An aspartate on a surface loop marks one side of this site on a phospholipase D from Geobacteraceae. Beside it, helices present a patch of alanine, leucine, valine and tyrosine, edged mostly with basic residues.

Target sequence: MRKALGRGAVLVFSVLLWNGHPAPALCAPAEATVLADASYQGTLREKIRGAKRRIICAFYLFKATDRKGNAPALIAADLADAKRRGVEVKVILEGDDEVARENRAVAGYLTRKGVQVLFPRGRRTTHAKAVVIDDRFVLIGSHNLSHAALTKNRELSVLLDAPELAAQVTRYLDELR

Starting minibinder, 63 residues: MIDDIVEELRKLFASGRGYEAFLLYEEEKEKNKDDPEARMEIIIDYAKAKERSEKERERRKRR

Folding the sequences together gives this model.
């Protein structure tokens, strides 16, 4: 008695064995919300506090200070709290530019709380401002984690609900060394 | 010890003694001015304690 292998099994096997060359993914579908100016920090903090599995982010500047209305300090605390909840947290910061002192100060705090912090090596500046939450949500745009960027500057970012884009951003960030 | 300071900040905020919490915070920053990592932890822990206190007050007003 021959079991007929379904027509789908043969097609799936052939597609899965394609040499791993990336297909052109010109536009992945996404639900998107624009995050202008001060609206970014509330959304970022909500996503960090709601994270269940993984946070990976990169920032050019993460500057916590002792000034009133210390949003970067609260974001650093939210990342540490996520780690305490058992979320995997990785933070990538520029290590060699004019921002290094501030980034190392926050990194010291995060590292003591068990958060993985990476300063990519080499000559290329890490200038991205991106957050991936739970392999699904992406926040990406112009916002640094500084008082000025979160409360004063004209800044523009987007929130994406897009697992395929989250995977692409995560792959890029995880390749930094 | 920084863990002892965090608990004292929480107690002061919970009892409505926010000005005393601020004074303790300023004192601990000065005591640690030459230790950037300890100073940063004090800054972040104060911000967190203050926000928690403000959220608790807002919840009580709504009841």
């Amino acid at each position: 008695m021959r079991k007929a292998l379904g027509r789908g099994a043969v097609l799936v096997f052939s597609v899965l064995l394609w040499n791993g060359h990336p297909a052109p993914a010109l536009c992945a579908p996404a639900e998107a919300t624009v995050l202008a100016d001060a609206s970014y920090q509330g959304t970022l903090r909500e996503k960090i506090r709601g994270a269940k599995r993984r946070i990976i982010c990169a920032f050019y500047l993460f500057k916590a200070t002792d000034r009133k209305g210390n949003a970067p300090a609260l974001i650093a605390a939210d990342l540490a709290d996520a780690k305490r909840r058992g979320v995997e947290v990785k933070v990538i910061l520029e290590g060699d530019d004019e921002v290094a002192r501030e980034n190392r100060a926050v990194a010291g705090y995060l590292t003591r709380k068990g958060v993985q912090v990476l300063f990519p090596r080499g000559r290329r500046t890490t200038h991205a401002k991106a957050v991936v939450i739970d392999d699904r949500f992406v926040l990406i745009g112009s916002h640094n984690l500084s008082h000025a960027a979160l409360t004063k500057n004209r800044e523009l970012s987007v929130l994406l609900d897009a697992p395929e884009l989250a995977a692409q951003v995560t792959r890029y960030l995880d390749e930094l060394r | 010890m920084i863990d002892d300071i965090v608990e004292e900040l929480r107690k002061l905020f919970a009892s409505g003694r926010g000005y005393e919490a601020f004074l303790l915070y300023e004192e601990e920053k000065e005591k640690n001015k030459d230790d950037p990592e300890a100073r940063m932890e004090i800054i972040i822990d104060y911000a967190k304690a203050k926000e928690r206190s403000e959220k608790e007050r807002e919840r009580r007003k709504r009841r």

All structures and outcomes here are computed by a model, and none has been tested experimentally. The binder lays helix 3 across the patch, while helix 2 reaches the loop aspartate, target D66. Each step makes a mutation in the parent, the best design up to that point.

## Step 1: K29L

K29, on binder helix 2, forms a salt bridge with target D66. What happens when leucine replaces it?

Predicted binding is improved, and K29L is carried forward. L29 packs against target R67, which also gains contacts with binder Y25 and E26. Binder R39 and K48 lose their salt bridges to target D66 and D81, and I43 leaves D66. The closer engagement of helix 2 with the loop apparently outweighs these losses.

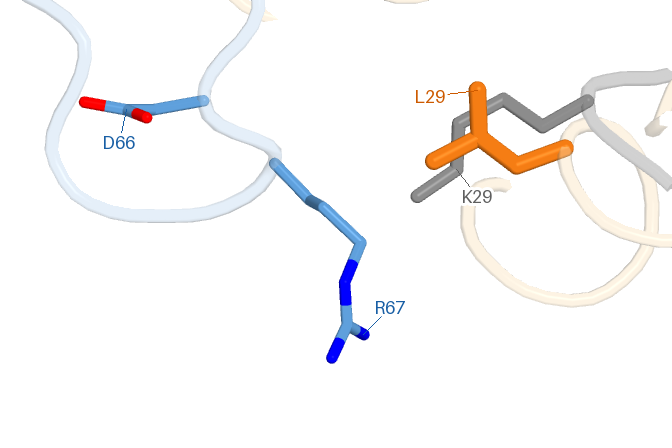
K29L near target D66 and R67, with the old side chain gray, the new one orange and target residues blue. Throughout, dashed lines are the polar contacts of just the one model drawn; the text goes by what most predictions agree on, which may be fewer bonds.

## Step 2: E37D

E37, on binder helix 3, packs and forms a salt bridge with target R112. How does a shorter acid fare?

Predicted binding is essentially unchanged, and the parent stays. D37 keeps both interactions, probably because the flexible arginine can reach either carboxylate.

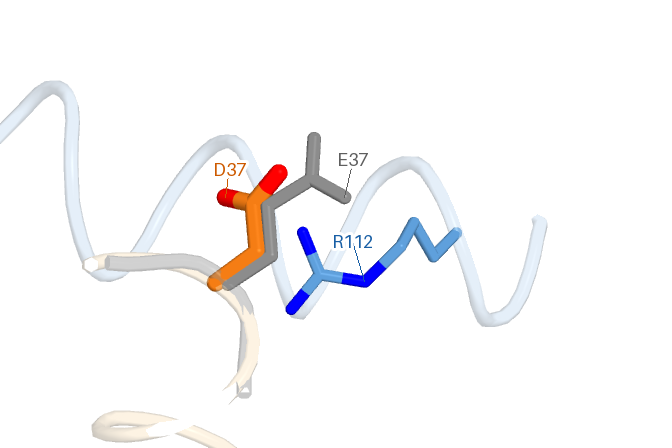
E37D beside target R112.

## Step 3: E26R

E26, on binder helix 2, pairs with target R67. What does reversing its charge do?

The mutation is computed to be favorable, so E26R/K29L becomes the parent. R26 forms a salt bridge with target D66 and hydrogen-bonds to its backbone. Binder Y25 and L29 switch from R67 to D66, and R39 regains its salt bridge there. Gathering these side chains around the aspartate likely holds the loop more securely.

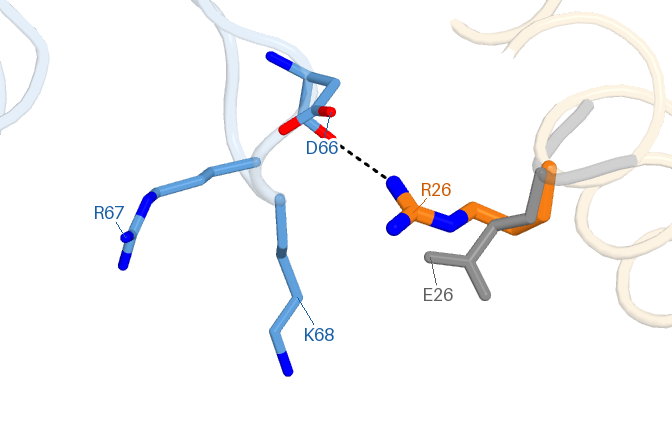
E26R with target D66, R67 and K68.

## Step 4: I43P

I43, within binder helix 3, packs against target T65 and D66. What follows from placing proline here?

Predicted binding is sharply reduced, and the mutation is dropped. The model finds no reliable placement for the binder. Proline lacks the amide hydrogen a helix needs, so it may distort helix 3 as well as removing isoleucine's packing.

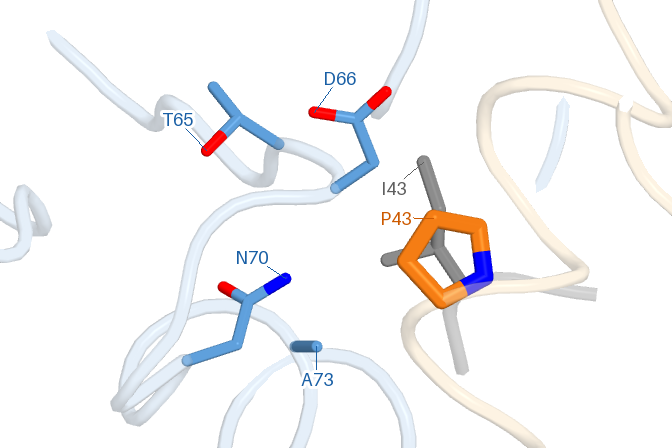
I43P laid onto the parent's pose, with target T65, D66, N70 and A73.

## Step 5: E37D

In the current parent, binder E37 packs on target R112 and hydrogen-bonds to it through its own backbone. What does aspartate do in this setting?

The variant performs about as well as the parent in silico, and E37 stays. D37 retains those contacts and adds a salt bridge to R112, which brings no evident benefit.

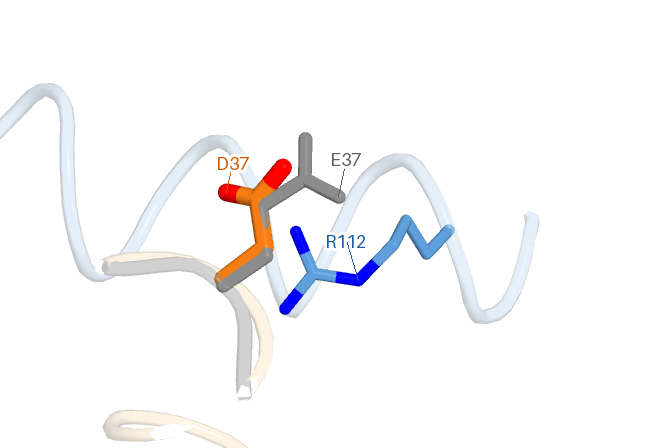
E37D next to target R112.

## Step 6: I43L

Binder I43 rests on target T65 and D66. How does its isomer leucine compare?

It underperforms in silico and is not kept. L43 packs on target A64 and T65 but leaves D66. Binder M40 gains contact with target V106, and R26 loses its hydrogen bond to the D66 backbone. With size and hydrophobicity equal, isoleucine's branching seems the better match for the loop.

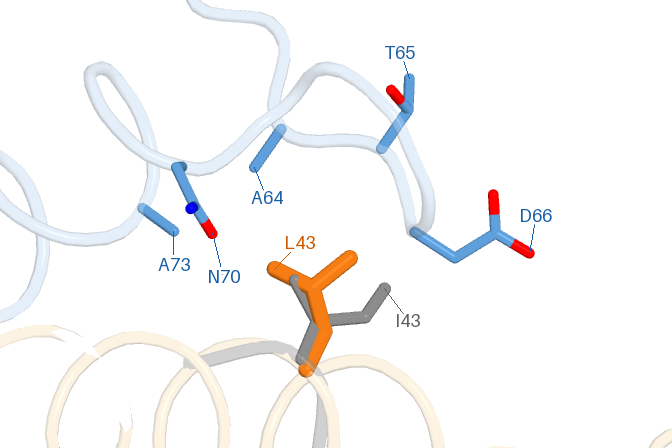
I43L among target A64, T65, D66, N70 and A73.

## Step 7: A47I

A47, on binder helix 3, packs against target L74. What is the effect of a larger hydrophobic side chain?

The mutation is computed to be strongly unfavorable, and alanine stays. I47 touches target A73 and L74, and binder E37, M40 and K48 gain contacts. On helix 2, however, Y25 and R26 lose their hydrogen bonds to the D66 backbone, and L29 loses its packing. The extra bulk may lever the binder away from the loop.

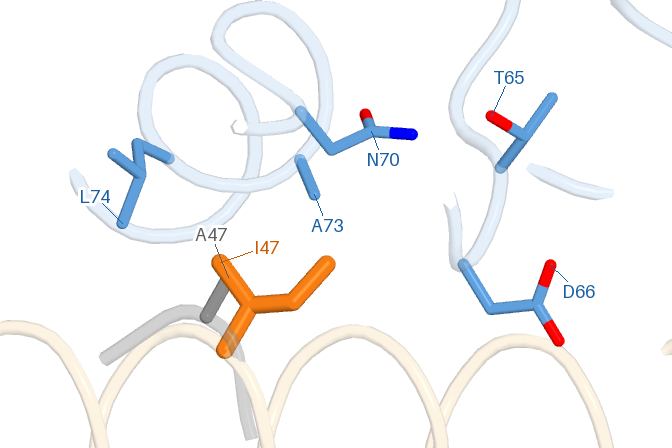
A47I with target T65, D66, N70, A73 and L74.

## Step 8: K61R

K61, near the end of binder helix 3, makes no consistent contact with the target. Does arginine change anything?

Predicted binding stays about level, and the parent is retained. R61 is likewise clear of the target. Binder R26 loses its hydrogen bond to the D66 backbone even with this remote mutation, so that bond looks marginal and its loss explains little by itself.

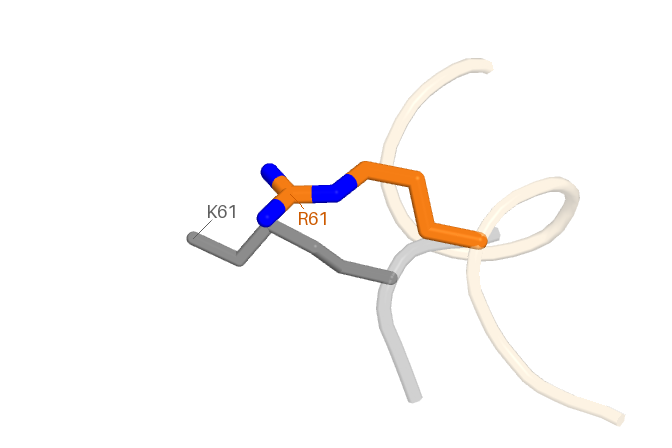
K61R, with no target residue near enough to be drawn.

## Step 9: Y25W

Y25, on binder helix 2, packs on target D66 and hydrogen-bonds to its backbone. How does tryptophan fare in its place?

It is predicted to diminish binding, so tyrosine stays. W25 still packs on D66, but the hydrogen bond is gone. The larger ring, which has no hydroxyl, probably fits the edge of the loop less well.

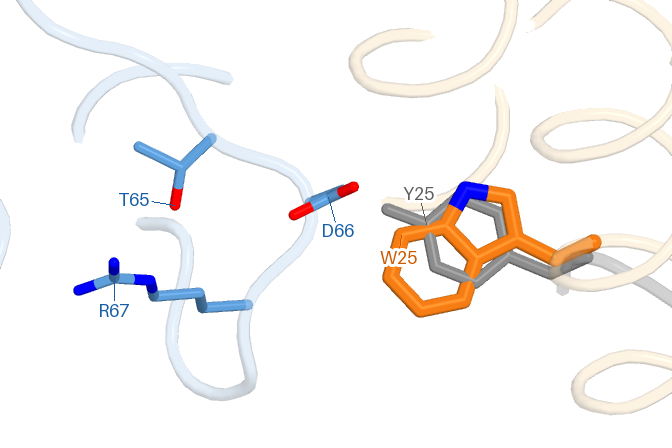
Y25W beside target T65, D66 and R67.

## Step 10: R39K

R39, on binder helix 3, forms a salt bridge with target D66. What happens with lysine, which has the same charge?

The mutation is computed to be roughly neutral and is not adopted. K39 has no lasting target contact, and R26 again loses its hydrogen bond to the loop. The R39 salt bridge appears dispensable, perhaps because R26 still pairs with the aspartate.

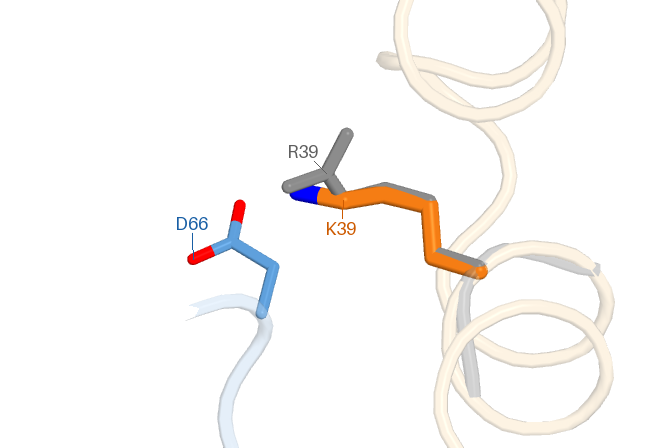
R39K near target D66.

## Step 11: A49Y

A49, on binder helix 3, has no regular contact with the target. What does a large aromatic ring do here?

Predicted binding is about the same, leaving the parent in place. Y49 does not engage the target either. Binder M40, I44 and K48 gain contacts, while Y25 and R26 lose their hydrogen bonds to D66 and E37 stops packing on target R112. These shifts may offset one another.

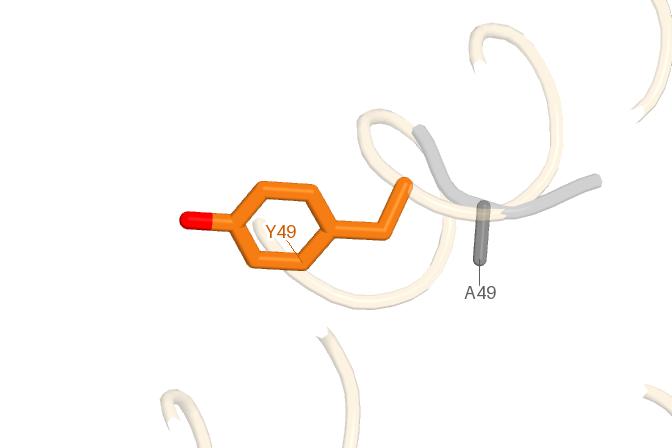
A49Y, with no target residue close enough to be shown.

## Step 12: K48R

K48, on binder helix 3, packs on target A77 and lies near the like-charged R84. How does arginine compare?

It matches the parent in silico, so lysine stays. R48 keeps the packing and adds a salt bridge to target D81. It remains close to R84, and that repulsion may limit what the new pairing is worth.

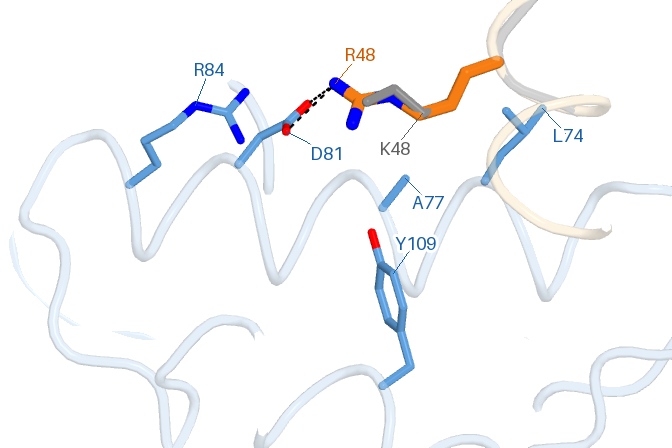
K48R with target L74, A77, D81, R84 and Y109.

## Step 13: I43S

Binder I43 lies against T65 and D66 of the target loop. What happens when it becomes small, polar serine?

Serine is predicted to diminish binding greatly and is discarded. The binder has no dependable modelled position on the target. Together with proline and leucine, this suggests that the site needs both the nonpolar bulk and the particular shape of isoleucine.

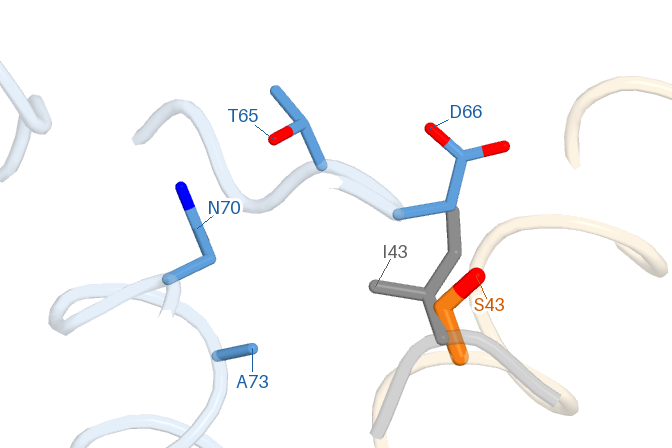
I43S near target T65, D66, N70 and A73.

## Step 14: E51R

E51, on binder helix 3, forms salt bridges with target R45 and R49 and packs on L74. What does a positive charge do here?

The variant underperforms by a wide margin in silico, and glutamate stays. R51 still packs on L74, but the salt bridges vanish and it sits near the like-charged R45. The R26 hydrogen bond also lapses. Losing the attraction to the target's arginines is the likely cause, possibly compounded by repulsion.

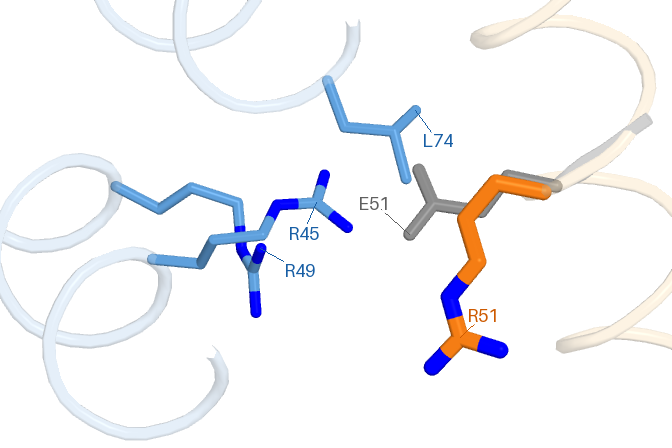
E51R with target R45, R49 and L74.

## Step 15: Y25L

Binder Y25 meets target D66 through packing and a hydrogen bond to its backbone. How does a nonaromatic hydrophobic residue perform?

Predicted binding is greatly reduced, and the parent stands. L25 only grazes target R67. Binder L29 shifts from D66 to R67, R39 loses its salt bridge and R26 its hydrogen bond, although M40 gains target V106. Since tryptophan keeps the packing and costs less, an aromatic ring probably helps organize the binder around D66.

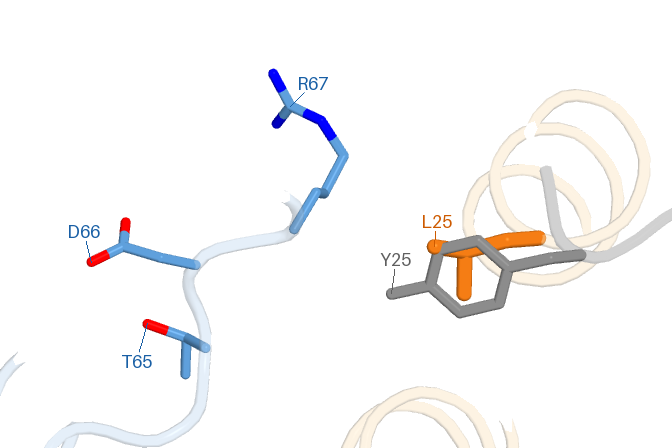
Y25L beside target T65, D66 and R67.

## Step 16: E41Q

E41, on binder helix 3, packs on target Y109 and forms salt bridges with R112 and K113. What follows when its shape is kept and its charge removed?

The mutation is computed to be unfavorable and is left behind. Q41 still packs on Y109 and hydrogen-bonds to R112, but the salt bridges are lost, as is the marginal R26 hydrogen bond. A neutral amide seems an incomplete substitute for a carboxylate beside these basic residues.

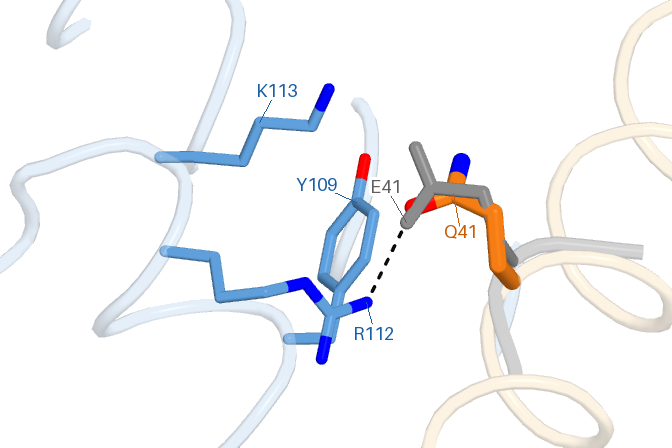
E41Q with target Y109, R112 and K113.

## Step 17: I44V

I44, on binder helix 3, packs against target A73, A77 and Y109. What is the effect of trimming it to valine?

Predicted binding is effectively unchanged, and isoleucine stays. V44 keeps A77 and Y109 but loses A73, and the R26 hydrogen bond drops out. The remaining hydrophobic packing appears sufficient.

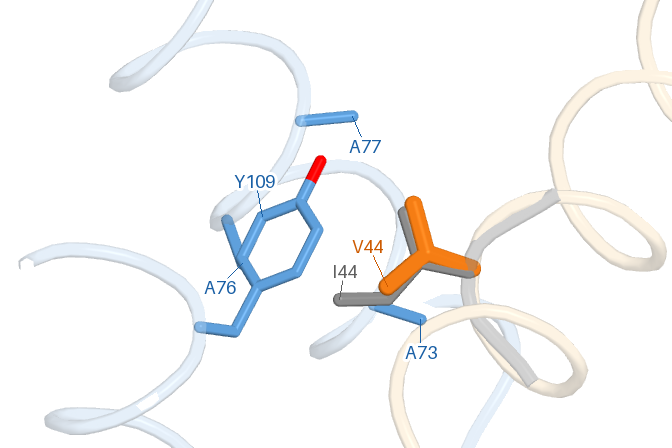
I44V among target A73, A76, A77 and Y109.

## Step 18: E51A

Binder E51 pairs with target R45 and R49 while resting on L74. How does small, uncharged alanine fare?

It is computed to be strongly unfavorable and is not kept. A51 packs on L74 but makes no salt bridges. Alanine introduces no repulsion, so the large loss shared with E51R points to the missing carboxylate as the main cause.

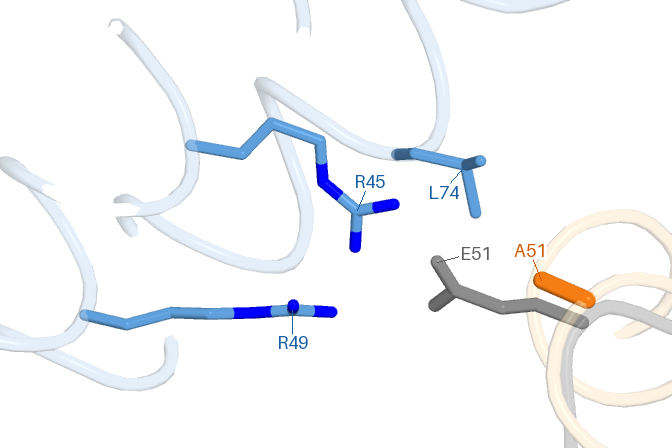
E51A near target R45, R49 and L74.

## The overall best design

The best design is E26R/K29L, which far outperforms the starting binder in silico and has a confidently predicted interface.

Its sequence: MIDDIVEELRKLFASGRGYEAFLLYREELEKNKDDPEARMEIIIDYAKAKERSEKERERRKRR

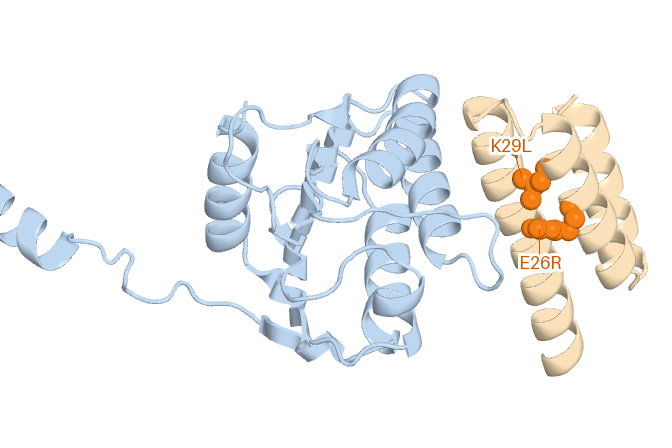
The final complex, with the target pale blue, the binder pale orange and the side chains that differ from the start as orange spheres.

## What this target wants from a binder

At the target's D66 loop, the predictions favor tyrosine at binder position 25, arginine at 26 and leucine at 29, with isoleucine at 43 packing from helix 3. Over the nonpolar patch, they favor small alanine at 47 against target L74 and accept isoleucine or valine at 44. Binder M40 also packs here, though it is never varied.

At the basic edges, the predictions favor glutamate at binder position 51, facing target R45 and R49, and at 41, facing R112 and K113. The substitutions tried at binder positions 37, 39, 48, 49 and 61 matter little, even those that add a salt bridge.

The computed results argue against removing the negative charge at 41 or 51, enlarging 47 to isoleucine, replacing Y25 with leucine or tryptophan, and replacing I43 with proline, serine or even leucine.